# A nanobody against a Streptomycetaceae family I36 peptidase inhibitor

Target sequence: MRYRTVASYAPAAAALLVLAMPTGTAQAATGTFFYHEQPGDLERSLTNPADNTCFNLGNGGGRISNQTNRVANVYFQSNCSGGIFGFFNPGDNGTLPEYHSVRFTEFPP

Starting nanobody (VHH) sequence: QVQLVESGGGLVQAGGSLRLSCAASGFTSLILNMAWFRRAPGKEREFVAAIQVINGETFYTDSVKGRFTISRDHAKNTVSLQMNSLRPEDTAVYYCAALGRDYRRKDFDFYWGQGTRVTVSA

Backbone model:
């Protein structure tokens, strides 16, 4: 897949952001992000996910519930590629047919 | 009320081209993405292509890259899929889709058209 340009492979990139922002900005979200994997509609979750970090969601599809205090930026492809399919403010819910990764930010894009 | 209306499907020979169009109307809130999905006989619906409304970025499933082009008319909430070099395995019902939210609702919803049939004969 040619769009595997890789935010999740870059803990060093997150560390560089921390160094440029020496206080608080490398922290984690508080709360839980719920999603589903297909086939089987299997509920999954990320608890207190790190800010600005790409999390791969496997074969994501179905309901999303963002019960964190961060914006969840949900992507079509893994490694936070393929463009943002949707962004979920704290408390937002929705159903998306397919998604493969998420990144948590303080503000929407 | 929200409507997505596809057009442009039909029968075409392998190697040929077809252009699908999808007109979106009735949205009262933000449309974030417009996309095409397809369902081949006996298979699950799969992602084909998408365009992000805010910045115009486009995305494709691997099997259609270099052959299909998604585009959007900025003024009309219309998305098109230009399909070139068609193959029999591209035979499917093609569905237009849009991600949006009514400003009064918490949930994003994914809105679907009724589908337009594309048949590619050998």
């Amino acid at each position: 897949m040619r769009y595997r340009t890789v935010a999740s492979y870059a803990p060093a990139a997150a560390a560089l952001l921390v160094l440029a922002m020496p206080t608080g900005t490398a922290q984690a979200a508080t709360g839980t992000f719920f999603y589903h994997e297909q086939p089987g509609d299997l509920e999954r979750s990320l608890t207190n996910p790190a800010d600005n970090t790409c999390f791969n969601l496997g074969n994501g599809g179905g309901r999303i519930s963002n019960q964190t205090n961060r914006v969840a930026n949900v992507y079509f492809q893994s490694n936070c590629s393929g463009g943002i399919f949707g962004f979920f403010n704290p408390g937002d819910n929705g159903t998306l047919p397919e998604y493969h990764s998420v990144r948590f930010t303080e503000f929407p894009p | 009320q929200v409507q997505l209306v596809e057009s442009g499907g039909g029968l075409v020979q392998a190697g040929g081209s077809l252009r699908l169009s999808c007109a979106a109307s009735g949205f009262t809130s933000l449309i974030l993405n417009m996309a095409w999905f397809r369902r081949a006989p006996g298979k699950e619906r799969e992602f084909v292509a998408a365009i992000q409304v805010i910045n115009g970025e486009t995305f494709y499933t691997d099997s259609v890259k270099g052959r299909f082009t998604i585009s959007r008319d900025h003024a009309k909430n219309t998305v098109s899929l230009q399909m070139n070099s068609l193959r029999p395995e591209d035979t499917a019902v093609y569905y237009c889709a849009a991600l949006g939210r009514d400003y009064r609702r918490k949930d994003f919803d994914f809105y679907w058209g009724q589908g337009t049939r594309v048949t590619v004969s050998a």

The target is a peptidase inhibitor of family I36 from Streptomycetaceae. The site takes in target strand residues Arg63, Phe85 to Phe88 and Asp92 to Thr95, along with nearby loops carrying target Phe76 and Pro97. The contacts and outcomes described here are computed by a model that predicts structures, and real binding may differ.

Numbering is sequential along each chain and follows no antibody scheme. Target residues are labelled as such; all others belong to the binder. Each variant is made from the running best, initially the starting design, which the model cannot place reliably on the target.

## The binding loops: CDR1, CDR2 and CDR3

Variant 1 changes leucine 32 to tyrosine in CDR1, phenylalanine 59 to asparagine in CDR2 and lysine 106 to tyrosine in CDR3. The old residues have no assignable contacts. The mutations make the nanobody bind about the same in the prediction, so they are dropped. Its placement remains uncertain, leaving no contacts to interpret.

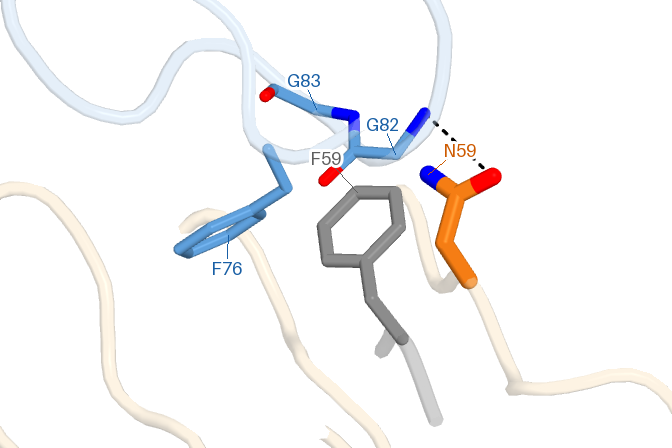
Phenylalanine 59 to asparagine near target Phe76, Gly82 and Gly83, with the old side chain gray, the new one orange and target residues blue. These views use one predicted model apiece and draw its polar contacts as dashes; the text follows the consensus of the predictions, so the two can differ.

Variant 2 changes leucine 30 to glycine in CDR1, phenylalanine 59 to proline, and phenylalanine 110 to asparagine in CDR3, again with no earlier contacts to consult. With these mutations, predicted binding appears diminished, and the starting design stays. No dependable complex explains why, although glycine and proline can both disturb backbone shape.

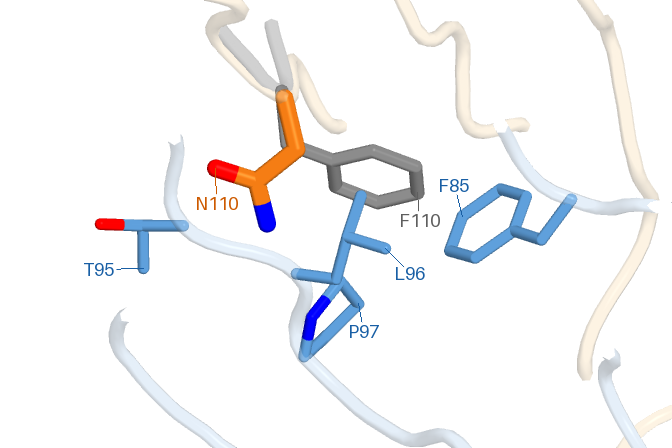
Phenylalanine 110 to asparagine, with target Phe85, Thr95, Leu96 and Pro97.

Variant 3 changes phenylalanine 59 to leucine and, in CDR3, arginine 101 to lysine and aspartate 107 to glutamate. Judged against the still unplaced running best, the set confers greatly improved predicted binding and is carried forward. A defined complex emerges: Leu59 rests against target Phe76, Lys101 forms a salt bridge with target Asp92, and Glu107 pairs with target Arg63 while touching target Asn93. Glutamate's extra carbon may supply reach that aspartate lacks, but the credit belongs to the three mutations together.

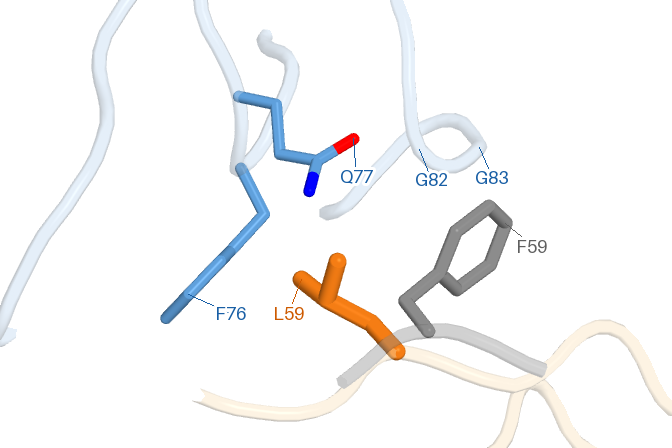
Phenylalanine 59 to leucine, with target Phe76, Gln77, Gly82 and Gly83.

## CDR3 along the target's strands

Variant 4 changes leucine 99 to isoleucine and lysine 106 to arginine, both in CDR3. Leu99 lies against target Phe85. Lys106 hydrogen-bonds to the backbone of target Pro90, touches target Gly91 and pairs backbone to backbone with target Asn93. This binder is a far weaker predicted hit than the running best. The model can no longer place it, so contacts cannot explain why such conservative mutations cost so much.

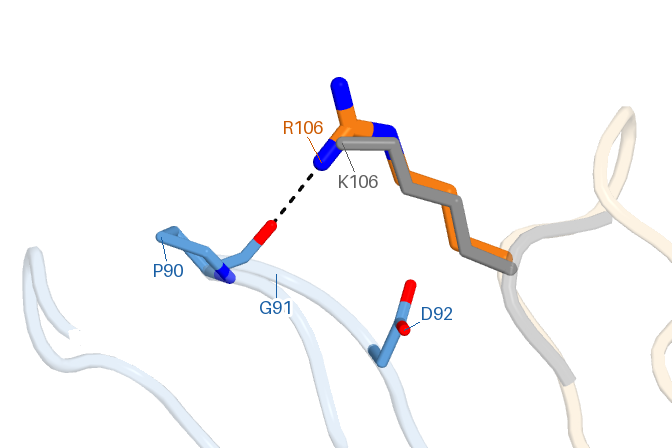
Lysine 106 to arginine, with target Pro90, Gly91 and Asp92.

Variant 5 repeats leucine 99 to isoleucine and lysine 106 to arginine, adding asparagine 33 to valine in CDR1. Asn33 hydrogen-bonds to the backbone of target Phe85. The mutations are expected to make the nanobody bind worse and are not kept. Val33 only grazes target Phe85, Ile99 sits against that ring, and Arg106 retains lysine's contacts while adding a salt bridge to target Asp92. An extra salt bridge thus guarantees nothing. The loss is smaller than in variant 4, suggesting that valine helps in this setting.

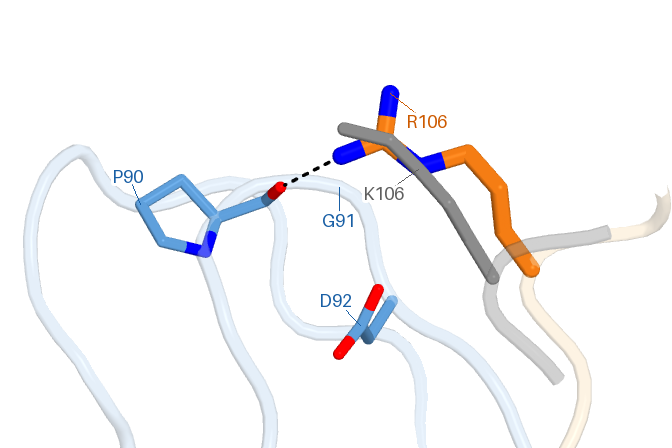
Lysine 106 to arginine, shown beside target Pro90, Gly91 and Asp92.

Variant 6 changes lysine 101 to threonine, phenylalanine 108 to tryptophan and phenylalanine 110 to valine, all in CDR3. Lys101 pairs with target Asp92, and Phe110 covers target Phe85 and Pro97. Phe108 meets target Phe87 and Phe88, its backbone bonded to that of target Asn93. In their presence, the three mutations leave modelled binding diminished, and the running best stands. Trp108 adds contact with target Gly86 and a hydrogen bond to the backbone of target Phe87, but Thr101 has no lasting partner and Val110 merely brushes target Thr95. The lost salt bridge and packing probably outweigh tryptophan's additions.

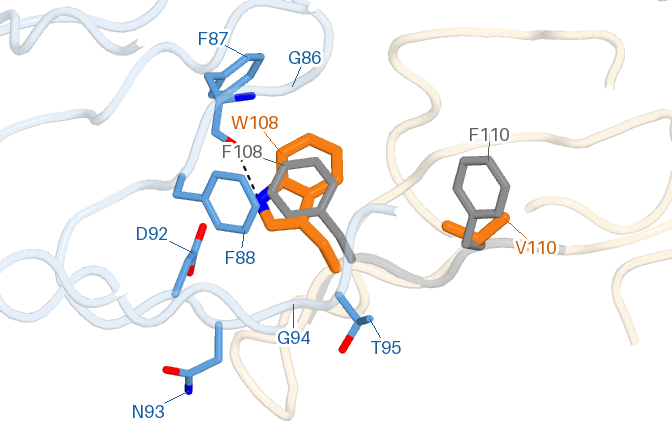
Phenylalanine 108 to tryptophan and phenylalanine 110 to valine, with target Gly86 to Phe88 and Asp92 to Thr95.

Variant 7 changes lysine 101 to arginine, glutamate 107 to histidine and phenylalanine 110 to leucine. The old residues supply the salt bridges to target Asp92 and Arg63 and packing against target Phe85 and Pro97. Compared with the running best, the set confers sharply diminished predicted binding. No reliable placement survives. Histidine, usually uncharged, is probably a poor substitute for glutamate opposite an arginine, though the other mutations may contribute.

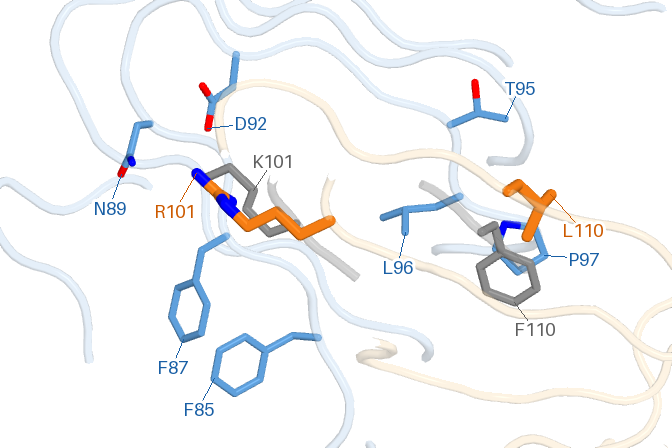
Phenylalanine 110 to leucine and lysine 101 to arginine, with target Phe85, Phe87, Asp92 and Pro97.

Variant 8 changes asparagine 33 to isoleucine, lysine 101 to tryptophan and glutamate 107 to asparagine, replacing polar links to target Phe85, Asp92 and Arg63 respectively. The result is a much weaker computed hit than the running best. Its position on the target is unresolved, plausibly because neither of the charge pairings can form.

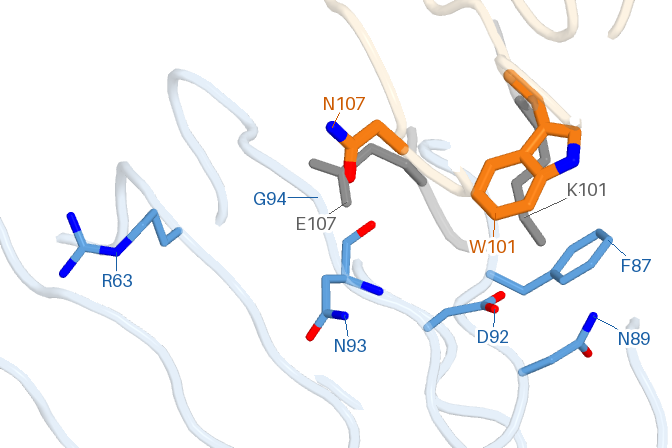
Glutamate 107 to asparagine and lysine 101 to tryptophan, with target Arg63, Phe87, Asp92 and Asn93.

Variant 9 changes leucine 99 to isoleucine and phenylalanine 108 to tryptophan. Leu99 touches target Phe85, while Phe108 touches target Phe87 and Phe88. The pair is predicted to make the nanobody bind essentially no differently, so the running best is unchanged. Ile99 keeps leucine's partner, Trp108 again adds target Gly86 and the bond to the backbone of target Phe87, and Leu32 now reaches that phenylalanine too. Both mutations seem tolerated together, but the added contacts bring no evident gain.

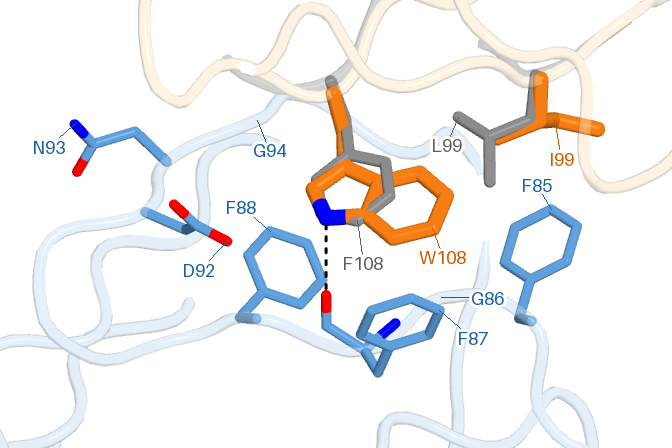
Phenylalanine 108 to tryptophan and leucine 99 to isoleucine, with target Phe85 to Phe88 and Asp92 to Gly94.

## Polar contacts across the loops

Variant 10 changes glutamine 52 to arginine in CDR2 and leucine 99 to isoleucine. Gln52 hydrogen-bonds to the backbone of target Ile84, next to Leu99's partner, target Phe85. With this pair present, predicted binding appears reduced, and the variant is set aside. Ile99 holds its contact, but Arg52 only skims target Ile84 and Pro109. Since variant 9 tolerates isoleucine, the lost hydrogen bond is the likelier cause.

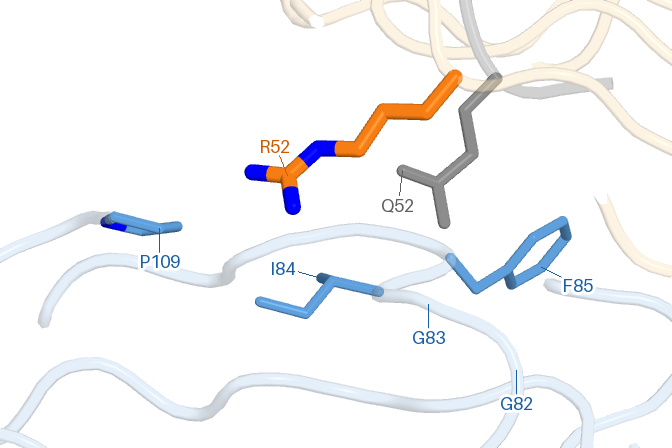
Glutamine 52 to arginine, with target Gly82 to Phe85 and Pro109.

Variant 11 changes glutamate 57 to methionine in CDR2, and tyrosine 103 to isoleucine and glutamate 107 to alanine in CDR3. Only Glu107 has consistent partners, target Arg63 and Asn93. Against the running best, these mutations confer much poorer predicted binding. The model finds no convincing complex. Removing the acid is the simplest explanation, although the other positions could matter for loop shape.

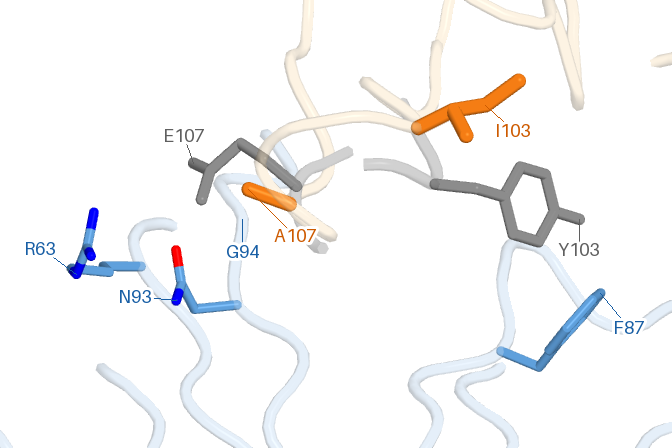
Glutamate 107 to alanine and tyrosine 103 to isoleucine, with target Arg63, Phe87, Asn93 and Gly94.

Variant 12 changes lysine 106 to serine, glutamate 107 to tryptophan and phenylalanine 108 to threonine. This stretch pairs with the backbone of target Asn93 and extends side chains to target Arg63, Phe87 and Phe88. The binder is modelled as a far weaker hit than the running best. It has no trustworthy placement, perhaps because backbone pairing cannot persist without the charge and aromatic packing around it.

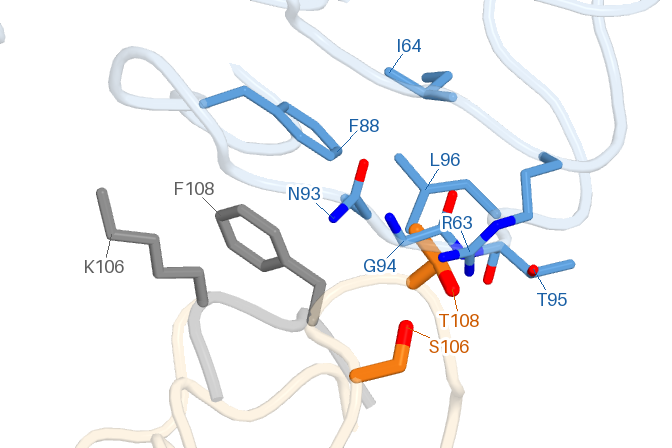
Phenylalanine 108 to threonine and lysine 106 to serine, overlaid on the earlier design's pose, with target Arg63, Phe88 and Asn93 to Leu96.

## Around target Phe85, Phe87 and Asn93

Variant 13 changes asparagine 33 to threonine, tyrosine 103 to aspartate and phenylalanine 110 to tyrosine. Asn33 bonds to the backbone of target Phe85, Phe110 meets target Phe85 and Pro97, and Tyr103 has no regular partner. The mutations are expected to make the nanobody bind much worse. The complex becomes uncertain, leaving the cause open; a hydroxyl at 110 may suit that nonpolar patch poorly, or a new charge at 103 may unsettle CDR3.

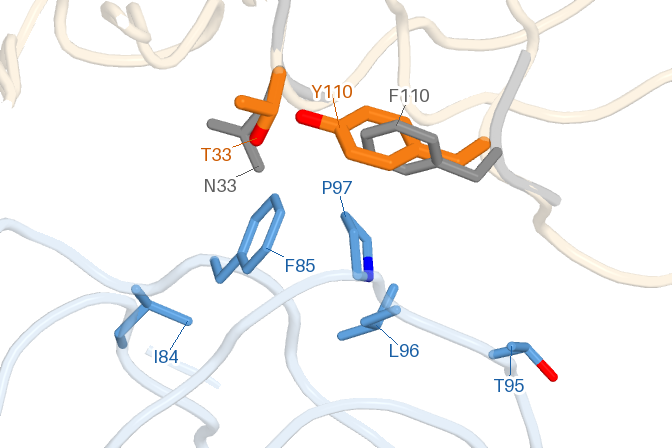
Phenylalanine 110 to tyrosine and asparagine 33 to threonine, overlaid on the earlier design's pose, with target Ile84, Phe85 and Thr95 to Pro97.

Variant 14 changes leucine 32 to phenylalanine, phenylalanine 108 to tryptophan and phenylalanine 110 to valine. Leu32 makes no persistent contact, Phe108 meets target Phe87 and Phe88, and Phe110 meets target Phe85 and Pro97. In the presence of these mutations, predicted binding appears greatly enhanced, and this becomes the running best.

Phe32 now lies against target Phe87, Trp108 makes the wider contacts seen before, and Val110 lightly touches target Thr95 to Pro97. Framework Phe47 gains a backbone hydrogen bond with target Glu98, and Lys101 bonds to the backbone of target Phe87. Variant 6 shares Trp108 and Val110, so the difference lies in adding Phe32, keeping Lys101, or both. Surrounding target Phe87 from two loops is a plausible benefit.

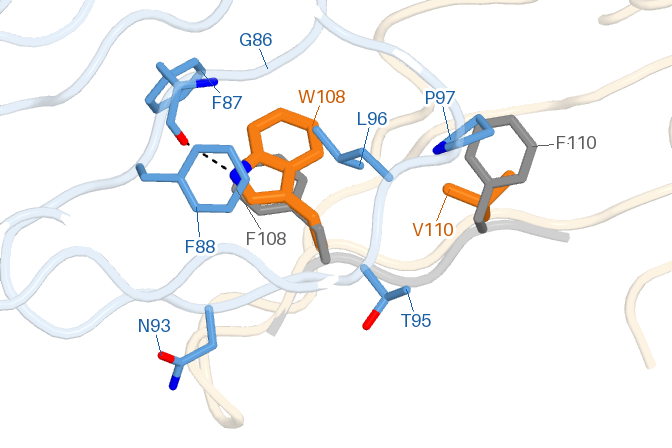
Phenylalanine 108 to tryptophan and phenylalanine 110 to valine, with target Gly86 to Phe88, Asn93 and Thr95 to Pro97.

Variant 15 changes asparagine 33 to valine and leucine 99 to isoleucine. Asn33 now bonds to the backbones of target Ile84 and Phe85, and Leu99 touches target Phe85. Judged against the running best, the pair confers improved predicted binding and is carried forward.

Val33, Ile99 and CDR2's Ala50 gather around target Phe85, with Ile99 also reaching target Pro97. Glu107 gains contact with target Gly94, and Trp108 pairs its backbone with that of target Thr95. The recently gained hydrogen bonds of Phe47 and Lys101 disappear, as does Ala50's contact with target Phe76. Closer nonpolar packing and longer strand pairing probably repay the lost bonds.

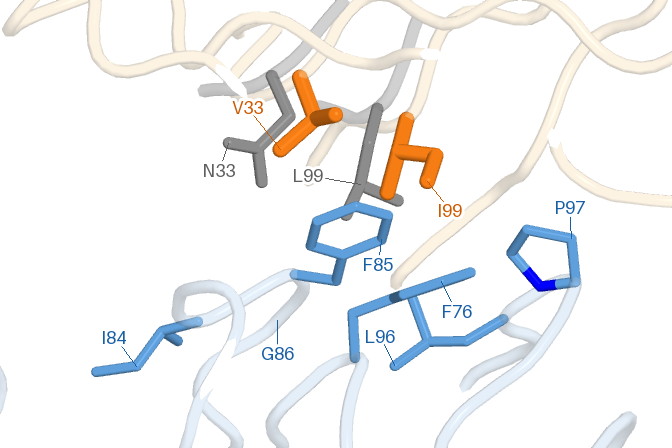
Leucine 99 to isoleucine and asparagine 33 to valine, with target Phe76, Ile84, Phe85 and Pro97.

Variant 16 changes tyrosine 103 to isoleucine, lysine 106 to tyrosine and glutamate 107 to histidine. Tyr103 grazes target Phe87, and Lys106 touches target Asp92 and pairs with the backbone of target Asn93. Glu107 bridges to target Arg63 while lying along target Asn93 and Gly94. This binder is a far weaker predicted hit than the running best. Ile103 has no stable contact, Tyr106 loses the backbone bond, and His107 keeps the packing without the salt bridge. Those polar losses probably explain the decline.

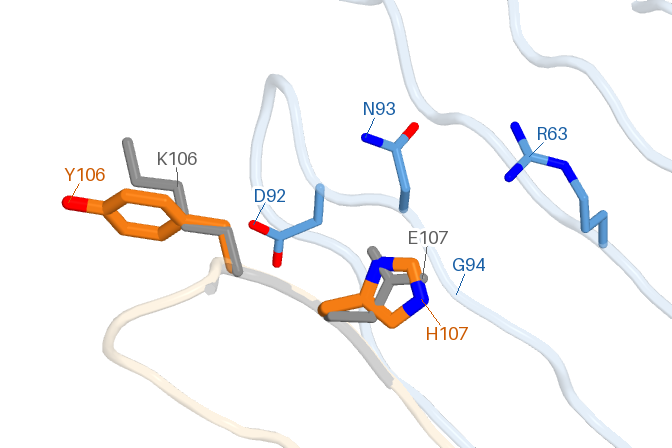
Glutamate 107 to histidine and lysine 106 to tyrosine, with target Arg63, Asp92, Asn93 and Gly94.

## The whole interface

The overall best is variant 15, which differs from the start by Phe32, Val33, Leu59, Ile99, Lys101, Glu107, Trp108 and Val110. Its interface is modelled with confidence, and its predicted binding is far better than the starting design's.

Its sequence: QVQLVESGGGLVQAGGSLRLSCAASGFTSLIFVMAWFRRAPGKEREFVAAIQVINGETLYTDSVKGRFTISRDHAKNTVSLQMNSLRPEDTAVYYCAAIGKDYRRKEWDVYWGQGTRVTVSA

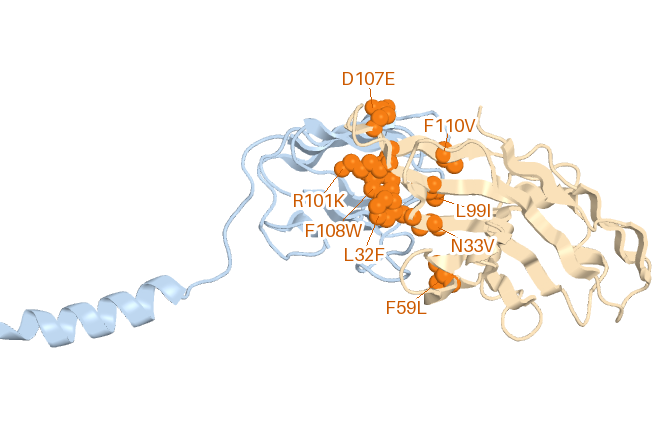
The whole final complex, with the target pale blue, the binder pale orange and side chains that differ from the start as orange spheres.

The predictions favor a CDR3 whose residues 106 to 108 pair with the backbone of target Asn93 and Thr95, supported by glutamate at 107 facing target Arg63 and lysine at 101 facing target Asp92. Glutamine at 52 supplies a further link, to the backbone of target Ile84.

Around these polar contacts, they favor nonpolar side chains: aromatic Phe32 and Trp108 on target Phe87, branched Val33 and Ile99 on target Phe85, and Leu59 with Phe47 on target Phe76. Val110 and framework Phe37 and Trp112 cover target Pro97. These preferences emerge in combinations, and Val33, Ile99, Trp108 and Val110 all appear in losing variants too.

The clearest thing to avoid is losing the acid at 107, since every variant that removes it is predicted to bind far worse, though always alongside other mutations. With the same caveat, the predictions discourage replacing Lys101, Lys106 or Gln52 once the interface has formed, even with arginine.